# Tuning a minibinder against a Leptospira ACT domain

Let's begin with a methionine. It lies on a beta sheet of our target, an ACT domain-containing protein from Leptospira, in a hydrophobic patch bordered by charged side chains.

Here is the target: MIQTSAESSVHISCIPRDGSYALKVNISNNEIGIIYRVTAALFVRGWTIEEAVAETSQDGYISDIFIVKSVENLPMTEEALHLIQNDLKEMFFQGVSVLNYLERFPEKAEYLKNKERCPIELFLFNSQGSDCTVMDLRMKDRPGIIFEVSQLLFLYGIDILSFKAVTDSNSVRDMFLLRLENGNKLDESLHFEKLATALRTIL

And here is our starting minibinder: ERRLHFRYRDEDGREAEFVFVLDDDDRPRELFPFGISPDALAADRDDILAFLVAEVEREGADPETVADLLDELIAEALARR

Folding the sequences together gives this model.
């Protein structure tokens, strides 16, 4: 019996918005770390992320929506979109880890190593009305914040269900909805201080 | 800054999350929606507003600004389409 190779795909559609672009990212499997990989590609290719929502379609496919802006006010060309799409194919389907991927962009890797670290305001809380944790992060804006946050969360086994970024002058506010890979919200006594300390160390 | 977090469920069983950041007078200053499209937010505006006002009041906060925040959010989201 011949097994078909259908469904190993990444497709990105792009809709211009006033001053930004809506990227709809469709990935043909239900792999963890979608936001981590997508934010890596967007970061190295010079795009900041204002909002992302992780969704699973009725077919079990992942469909994420990212509202993005160019760091340099450049348009999202077909070439730029193609590069992002190919990078994601490599990371999702061709065995390229995000760390190996970042090594291909030594100037971006060096930027992250040498970046000016800034004080952050961080608030984590659970509510009785929800099964996810809220993380409210405020800091001075710079490229790569969402990628670094998503990397840390991924390494700690924490899923980003959604986030929204609001940029105001030189500051950014990032509001995240989180849960553990096991489907539970974070435990206040076990996870909050560890996560907060780690974020203050890397950002 | 005090923060509130509510889960809204529509009649189809779809869920959305709403996070408020309150000012020093316990009035909502910012509203962040999650898991709901701009079209759905606009379509269910009145039900969502009633829900959010009731939940903010239940938490002992002043819901005075909720309607304006929700309507600004909807207007901005639709303008970006």
């Amino acid at each position: 019996m011949i097994q078909t190779s259908a469904e190993s795909s990444v497709h990105i559609s792009c809709i211009p918005r006033d001053g930004s672009y809506a990227l709809k990212v469709n990935i043909s499997n239900n792999e963890i770390g979608i936001i981590y990989r997508v934010t890596a590609a967007l970061f190295v290719r010079g795009w900041t992320i204002e909002e992302a929502v992780a969704e699973t379609s009725q077919d079990g496919y992942i469909s994420d929506i990212f509202i993005v802006k160019s760091v340099e006010n450049l348009p999202m060309t077909e070439e730029a979109l193609h590069l992002i799409q190919n990078d994601l194919k490599e990371m999702f389907f061709q065995g390229v880890s995000v760390l190996n991927y970042l090594e291909r962009f030594p100037e971006k890797a060096e930027y992250l190593k040498n970046k000016e670290r800034c004080p952050i305001e961080l608030f984590l809380f659970n509510s009785q009305g929800s099964d996810c944790t809220v993380m409210d992060l405020r800091m001075k804006d710079r490229p790569g914040i969402i990628f670094e946050v998503s990397q840390l969360l991924f390494l700690y086994g924490i899923d980003i269900l959604s986030f929204k970024a609001v940029t105001d002058s030189n500051s950014v506010r990032d509001m995240f909805l989180l849960r553990l890979e096991n489907g539970n919200k974070l435990d206040e006594s076990l996870h909050f201080e560890k996560l907060a300390t780690a974020l203050r160390t890397i950002l | 800054e005090r923060r509130l977090h509510f889960r809204y469920r529509d009649e189809d069983g779809r869920e959305a999350e709403f996070v408020f950041v309150l000012d020093d007078d316990d009035r909502p200053r910012e509203l962040f929606p999650f898991g709901i499209s701009p079209d759905a937010l606009a379509a269910d505006r009145d039900d969502i507003l009633a829900f959010l006002v009731a939940e903010v009041e239940r938490e002992g906060a002043d819901p005075e600004t909720v309607a304006d925040l929700l309507d600004e959010l909807i207007a901005e989201a639709l303008a970006r389409r």

That methionine is the target's Met175. The binder faces it and its neighbours with three strands: the first carries Arg3, His5 and Arg7, the second Glu17 and Val19, and the third Glu30, Phe32 and Phe34. The binder has 81 residues, so any three-digit position belongs to the target.

Nobody has measured binding here; every structure and outcome is a computed prediction. We compare each candidate with the template, meaning the best design so far, on which its edits are made.

## 1. Arg3→Val

If I have to sum up the prediction for Arg3→Val, it's far worse. In the template, this first-strand arginine lies against the target's Phe123 and Phe125 and forms a salt bridge with Asp136. With valine, the binder cannot be placed reliably, probably because a short, uncharged side chain offers neither the reach nor the ion pair. We keep the arginine.

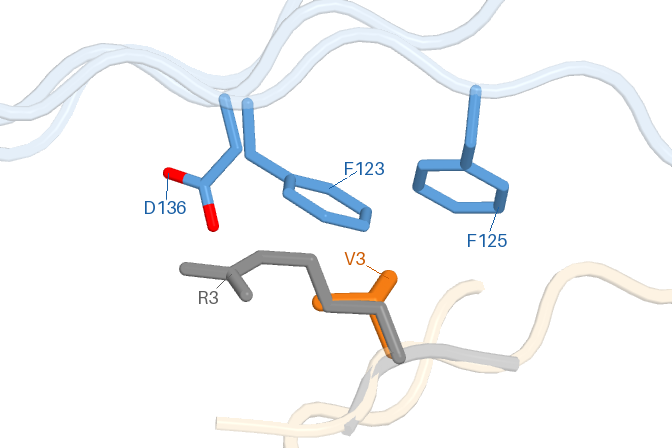
Arg3→Val is laid onto the template's pose, with the old side chain gray, the new one orange, and the target's Phe123, Phe125 and Asp136 blue. The close-ups each come from a single predicted structure, whose polar contacts are dashed; some don't hold up in repeat predictions, and the text doesn't count them.

## 2. Phe32→Trp

If you make Phe32→Trp, predicted binding goes up. The third-strand phenylalanine rests on the target's Arg173 and Met175. Tryptophan keeps both and also reaches Lys164 and Val166, while the binder's Pro33 gains a backbone hydrogen bond to Lys164. The larger ring seems to cover this stretch of sheet more fully. This becomes our template.

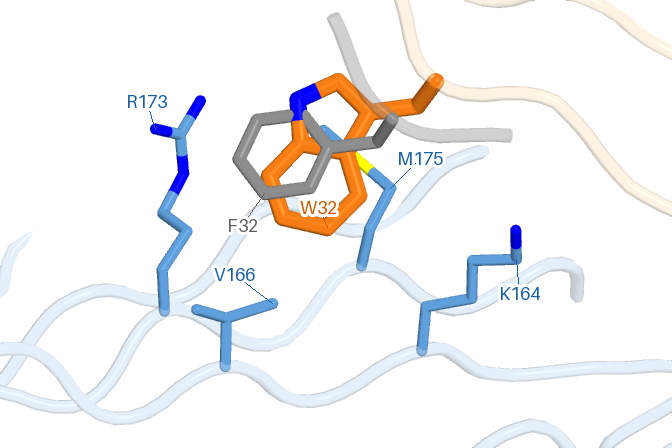
Phe32→Trp is shown with the target's Lys164, Val166, Arg173 and Met175.

## 3. Arg7→Val/Pro33→Ala

For Arg7→Val/Pro33→Ala, computed affinity is higher than the template's. On the first strand, Arg7 pairs with the target's Asp131 but also sits near the positive Arg179; valine gives up both and nestles against Ser130. On the third strand, alanine keeps proline's backbone hydrogen bond to Lys164. The binder's His5 loses a backbone hydrogen bond to Ser127. Less repulsion may help, but we can't divide the credit, and both edits go forward.

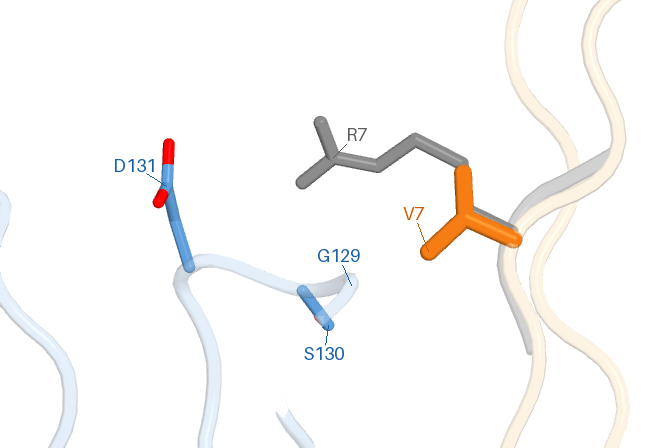
Arg7→Val appears beside the target's Gly129, Ser130 and Asp131.

## 4. Trp32→Glu

Now it is Trp32→Glu under evaluation, and the result is a far looser binder in the prediction. Tryptophan spans the target's Lys164, Val166, Arg173 and Met175, whereas glutamate yields no trustworthy arrangement of the complex. You might expect an acid to suit lysine and arginine, but this spot apparently needs a broad, nonpolar surface. Tryptophan stays.

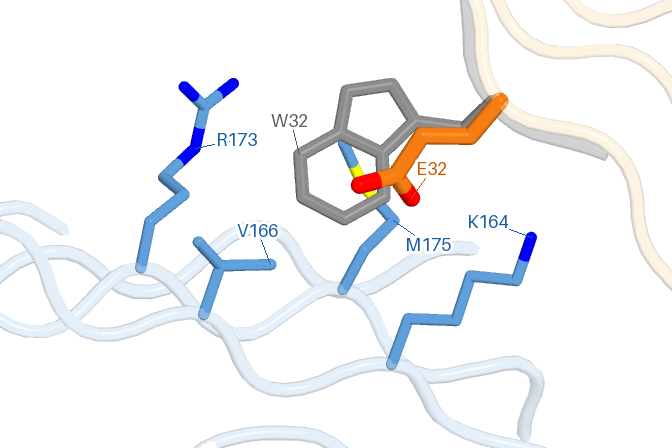
Trp32→Glu is overlaid on the template's pose, among the target's Lys164, Val166, Arg173 and Met175.

## 5. Arg3→Lys/Glu17→Gly

My short summary of Arg3→Lys/Glu17→Gly is that it's predicted to be much worse. The template's Arg3 engages Phe123, Phe125 and Asp136, and its second-strand Glu17 hydrogen-bonds to Ser130 and touches Leu177. This candidate's placement is too uncertain to read new contacts. Lysine lacks arginine's flat guanidinium group, and glycine tends to destabilize strands, so either edit could be responsible. We take neither.

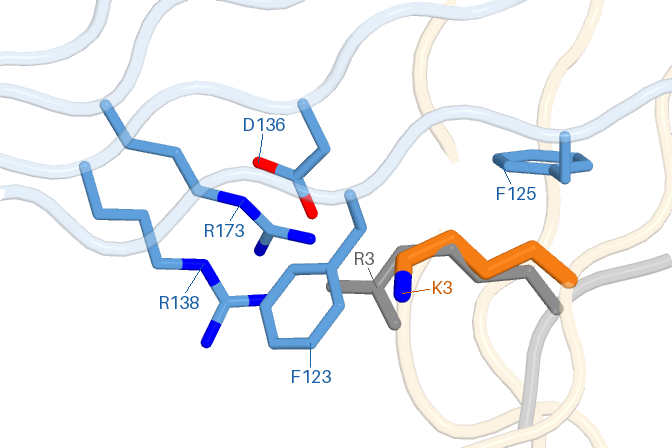
Arg3→Lys is drawn with the target's Phe123, Phe125, Asp136, Arg138 and Arg173.

## 6. Glu17→His

Make Glu17→His in this binder, and modelled binding rises. Histidine keeps the contact with the target's Leu177 but drops the hydrogen bond to Ser130, and the binder's Glu15 now sits near the similarly charged Asp131. Those contacts don't explain the gain. Perhaps a mostly neutral ring is more comfortable beside leucine than a carboxylate is. Histidine joins the template.

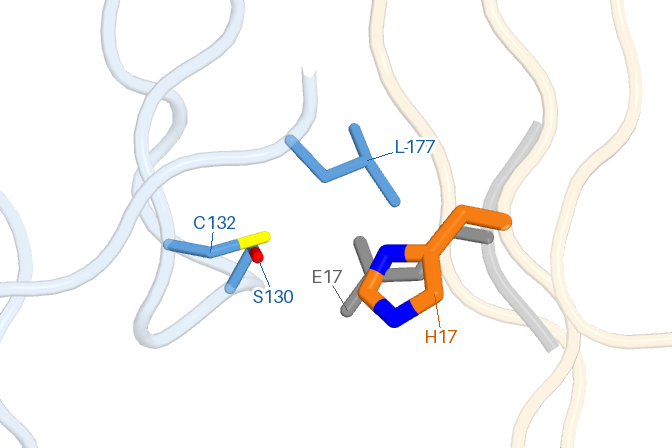
Glu17→His is shown near the target's Ser130, Cys132 and Leu177.

## 7. Val19→Trp/Arg81→Asn

With Val19→Trp/Arg81→Asn, expected affinity is far lower than the template's. The second-strand Val19 sits against the target's Val134 and Met175, while the binder's terminal Arg81 only grazes the target's Arg17. After the edits, no dependable binding geometry emerges. I suspect that tryptophan crowds the centre of the interface, although the pair doesn't isolate that effect. Both edits are dropped.

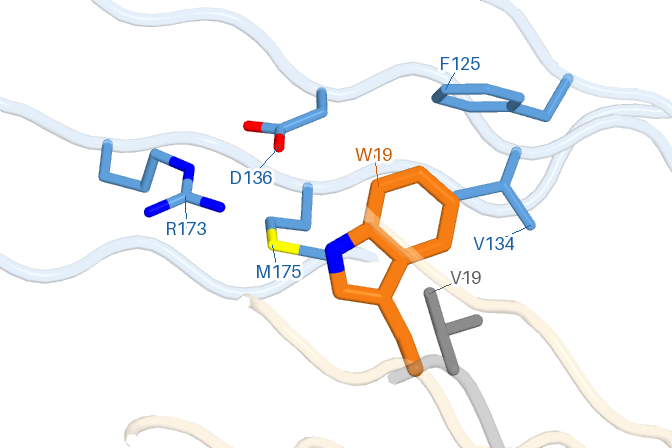
Val19→Trp appears among the target's Phe125, Val134, Asp136, Arg173 and Met175.

## 8. Glu30→Gln/Gly35→Leu

Here we evaluate Glu30→Gln/Gly35→Leu, and the candidate is predicted to bind more tightly than the template. On the third strand, glutamine trades salt bridges with the target's Arg138 and Arg173 for a hydrogen bond to Arg173. In the following loop, leucine trades glycine's backbone hydrogen bond to the target's Glu55 for contact with Leu177.

Elsewhere, the binder's Val21 meets Arg173, and its Glu1 pairs with that arginine while approaching the negative Asp136. Added hydrophobic contact may outweigh the lost polar interactions, though we can't credit either edit alone. We carry both forward.

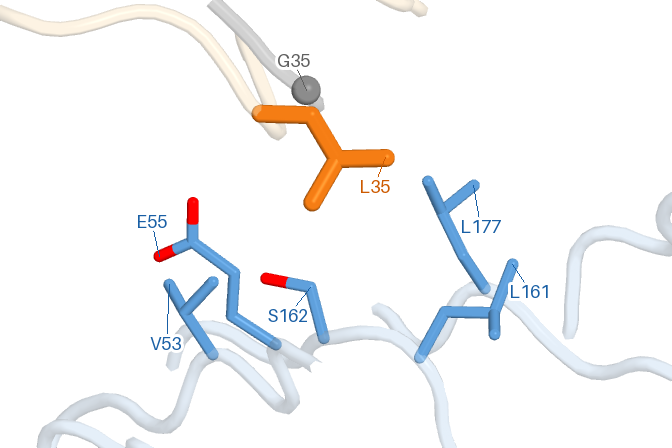
Gly35→Leu is drawn with the target's Val53, Glu55, Leu161, Ser162 and Leu177.

## 9. Arg81→Glu

In a word, the predicted effect of Arg81→Glu is neutral. The binder's last residue just brushes the target's Arg17, before and after. Reversing a charge presumably matters little with so slight a contact. The template stays as it is.

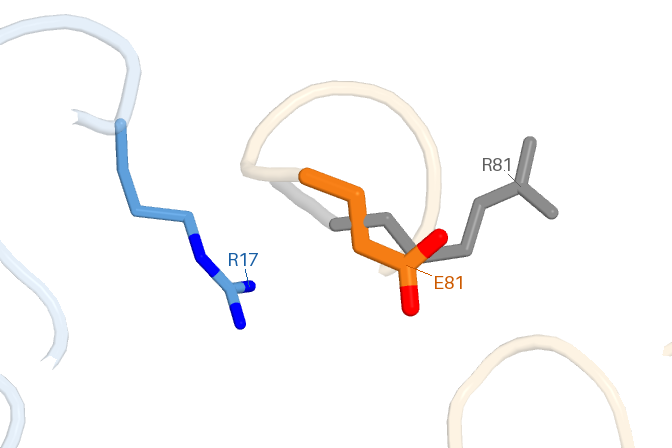
Arg81→Glu is shown beside the target's Arg17.

## 10. Arg80→Lys

If you make Arg80→Lys, computed binding stays about where it is. On the binder's second helix, lysine preserves the backbone hydrogen bond to the target's Arg17 but loses the salt bridge to the target's Glu51. That ion pair seems to contribute little. We stay with arginine.

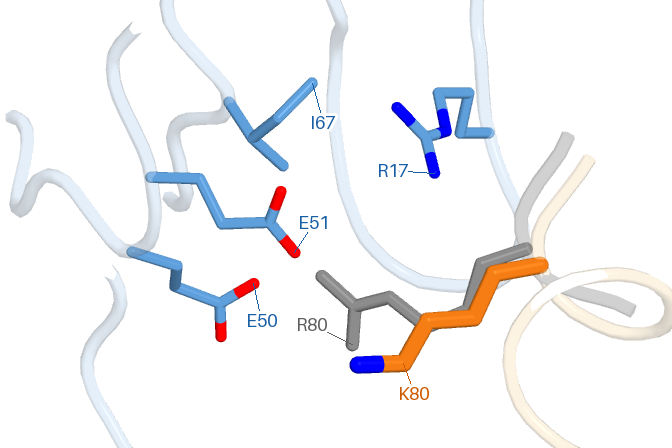
Arg80→Lys appears with the target's Arg17, Glu50, Glu51 and Ile67.

## 11. Trp32→Met/Arg81→Tyr

For Trp32→Met/Arg81→Tyr, modelled affinity is lower than the template's. Methionine still touches Val166 and Met175 but lets go of Lys164 and Arg173. At the binder's tail, tyrosine turns a glancing contact into a backbone hydrogen bond to the target's Arg17, hydrogen-bonds to the target's Glu51, and leans on that residue and the target's Ile67. Several charge pairings shift too. The lost ring plausibly costs more than the tail gains, though the effects are entangled. Neither edit is kept.

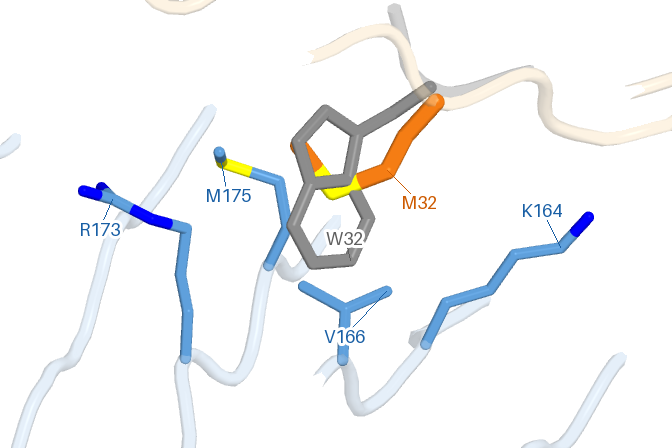
Trp32→Met is shown against the target's Lys164, Val166, Arg173 and Met175.

## 12. Arg9→Asp

It is Arg9→Asp we're evaluating, and the result is expected to bind about as tightly as the template. This first-strand arginine donates a hydrogen bond to the backbone of the target's Gly129, while aspartate finds no lasting partner. That bond to a loop looks dispensable. The template is unchanged.

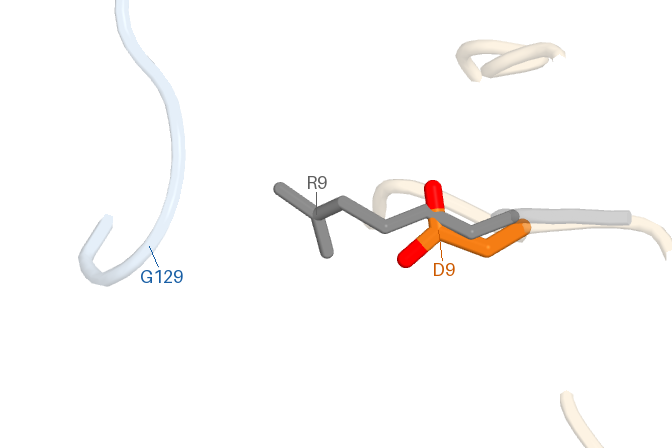
Arg9→Asp is drawn near the target's Gly129.

## 13. His17→Lys

If I sum up His17→Lys, the prediction is far worse. Like histidine, lysine touches the target's Cys132 and Leu177, and it even adds a salt bridge to Asp131. Meanwhile, the binder's His5 exchanges its hydrogen bond to Ser127 for a backbone one. These contacts don't account for so large a drop. Since histidine also beats glutamate, a full charge of either sign may be costly here. We keep histidine.

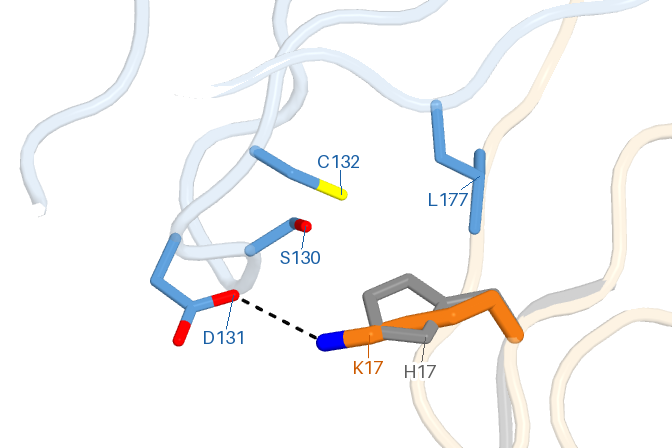
His17→Lys appears with the target's Ser130, Asp131, Cys132 and Leu177.

## 14. His5→Phe

Make His5→Phe, and predicted binding goes down. The first-strand histidine touches the target's Phe125, Ser127 and Val134 and hydrogen-bonds to Ser127. Phenylalanine keeps those neighbours and adds Asn126, Ser130, Cys132 and Leu177, but bonds to Ser127 only through the backbone. My inference is that a compact, polar ring suits this loop edge better than extra bulk does. The edit is set aside.

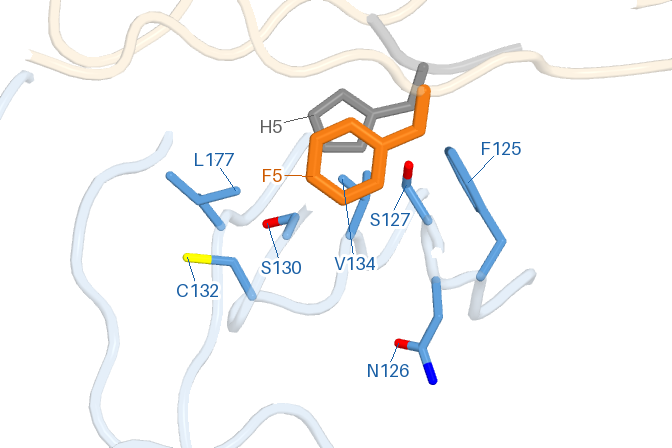
His5→Phe is shown among the target's Phe125, Asn126, Ser127, Ser130, Cys132, Val134 and Leu177.

## 15. Arg3→Met/His5→Thr

With Arg3→Met/His5→Thr, computed affinity falls far below the template's. Methionine still touches the target's Asp136 but loses arginine's salt bridge and its contacts with Phe123 and Phe125. Threonine stays against Phe125 and Ser127, without histidine's hydrogen bond or its reach to Val134. The binder's Val21 also leaves Arg173. Either edit, or both, may loosen the first strand's hold, and neither is adopted.

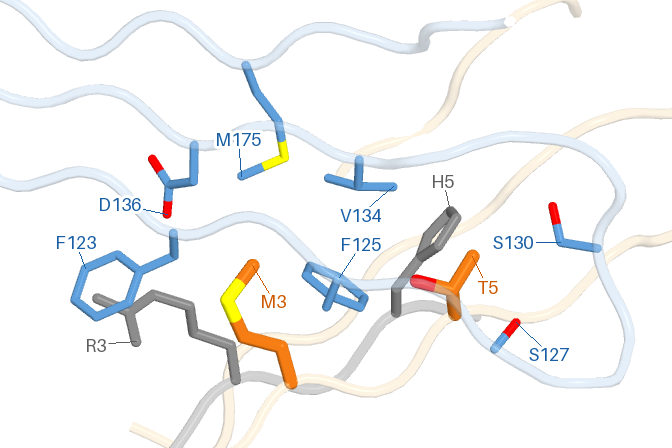
Arg3→Met/His5→Thr is drawn with the target's Phe123, Phe125, Ser127, Ser130, Val134, Asp136 and Met175.

## What this target wants

The best design overall is candidate 8, which carries Arg7→Val/Glu17→His/Glu30→Gln/Phe32→Trp/Pro33→Ala/Gly35→Leu. It is predicted to bind far better than the start, and its interface is modelled with confidence.

Here is its sequence: ERRLHFVYRDEDGREAHFVFVLDDDDRPRQLWAFLISPDALAADRDDILAFLVAEVEREGADPETVADLLDELIAEALARR

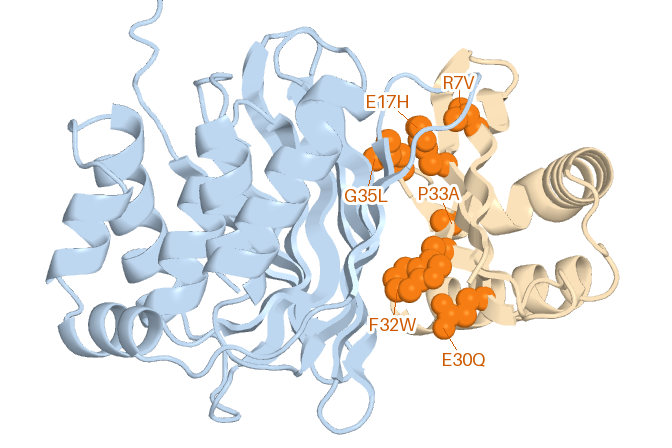
The whole final complex shows the target in pale blue and the binder in pale orange, with side chains that differ from the start as orange spheres.

So what should you take home? The predictions favor a large aromatic at binder position 32, where tryptophan spans the target's Met175 and its neighbours. They favor arginine at position 3, lying across Phe123 and Phe125 while pairing with Asp136. And they favor histidines at positions 5 and 17, the first hydrogen-bonding to Ser127, the second resting on Cys132 and Leu177.

The binder's Val19 and Phe34 complete the hydrophobic centre, although the evidence for keeping position 19 small comes from a paired edit, and position 34 is untested. Its Val7 with Ala33, and Gln30 with Leu35, are supported only as pairs. Binder positions 9, 80 and 81 appear tolerant.

The predictions argue against replacing the binder's Arg3, putting an acid at position 32, a full charge at 17 or phenylalanine at 5, and probably against bulk at 19. They seem to reward well-fitted cover of the target's hydrophobic patch more reliably than extra salt bridges around it.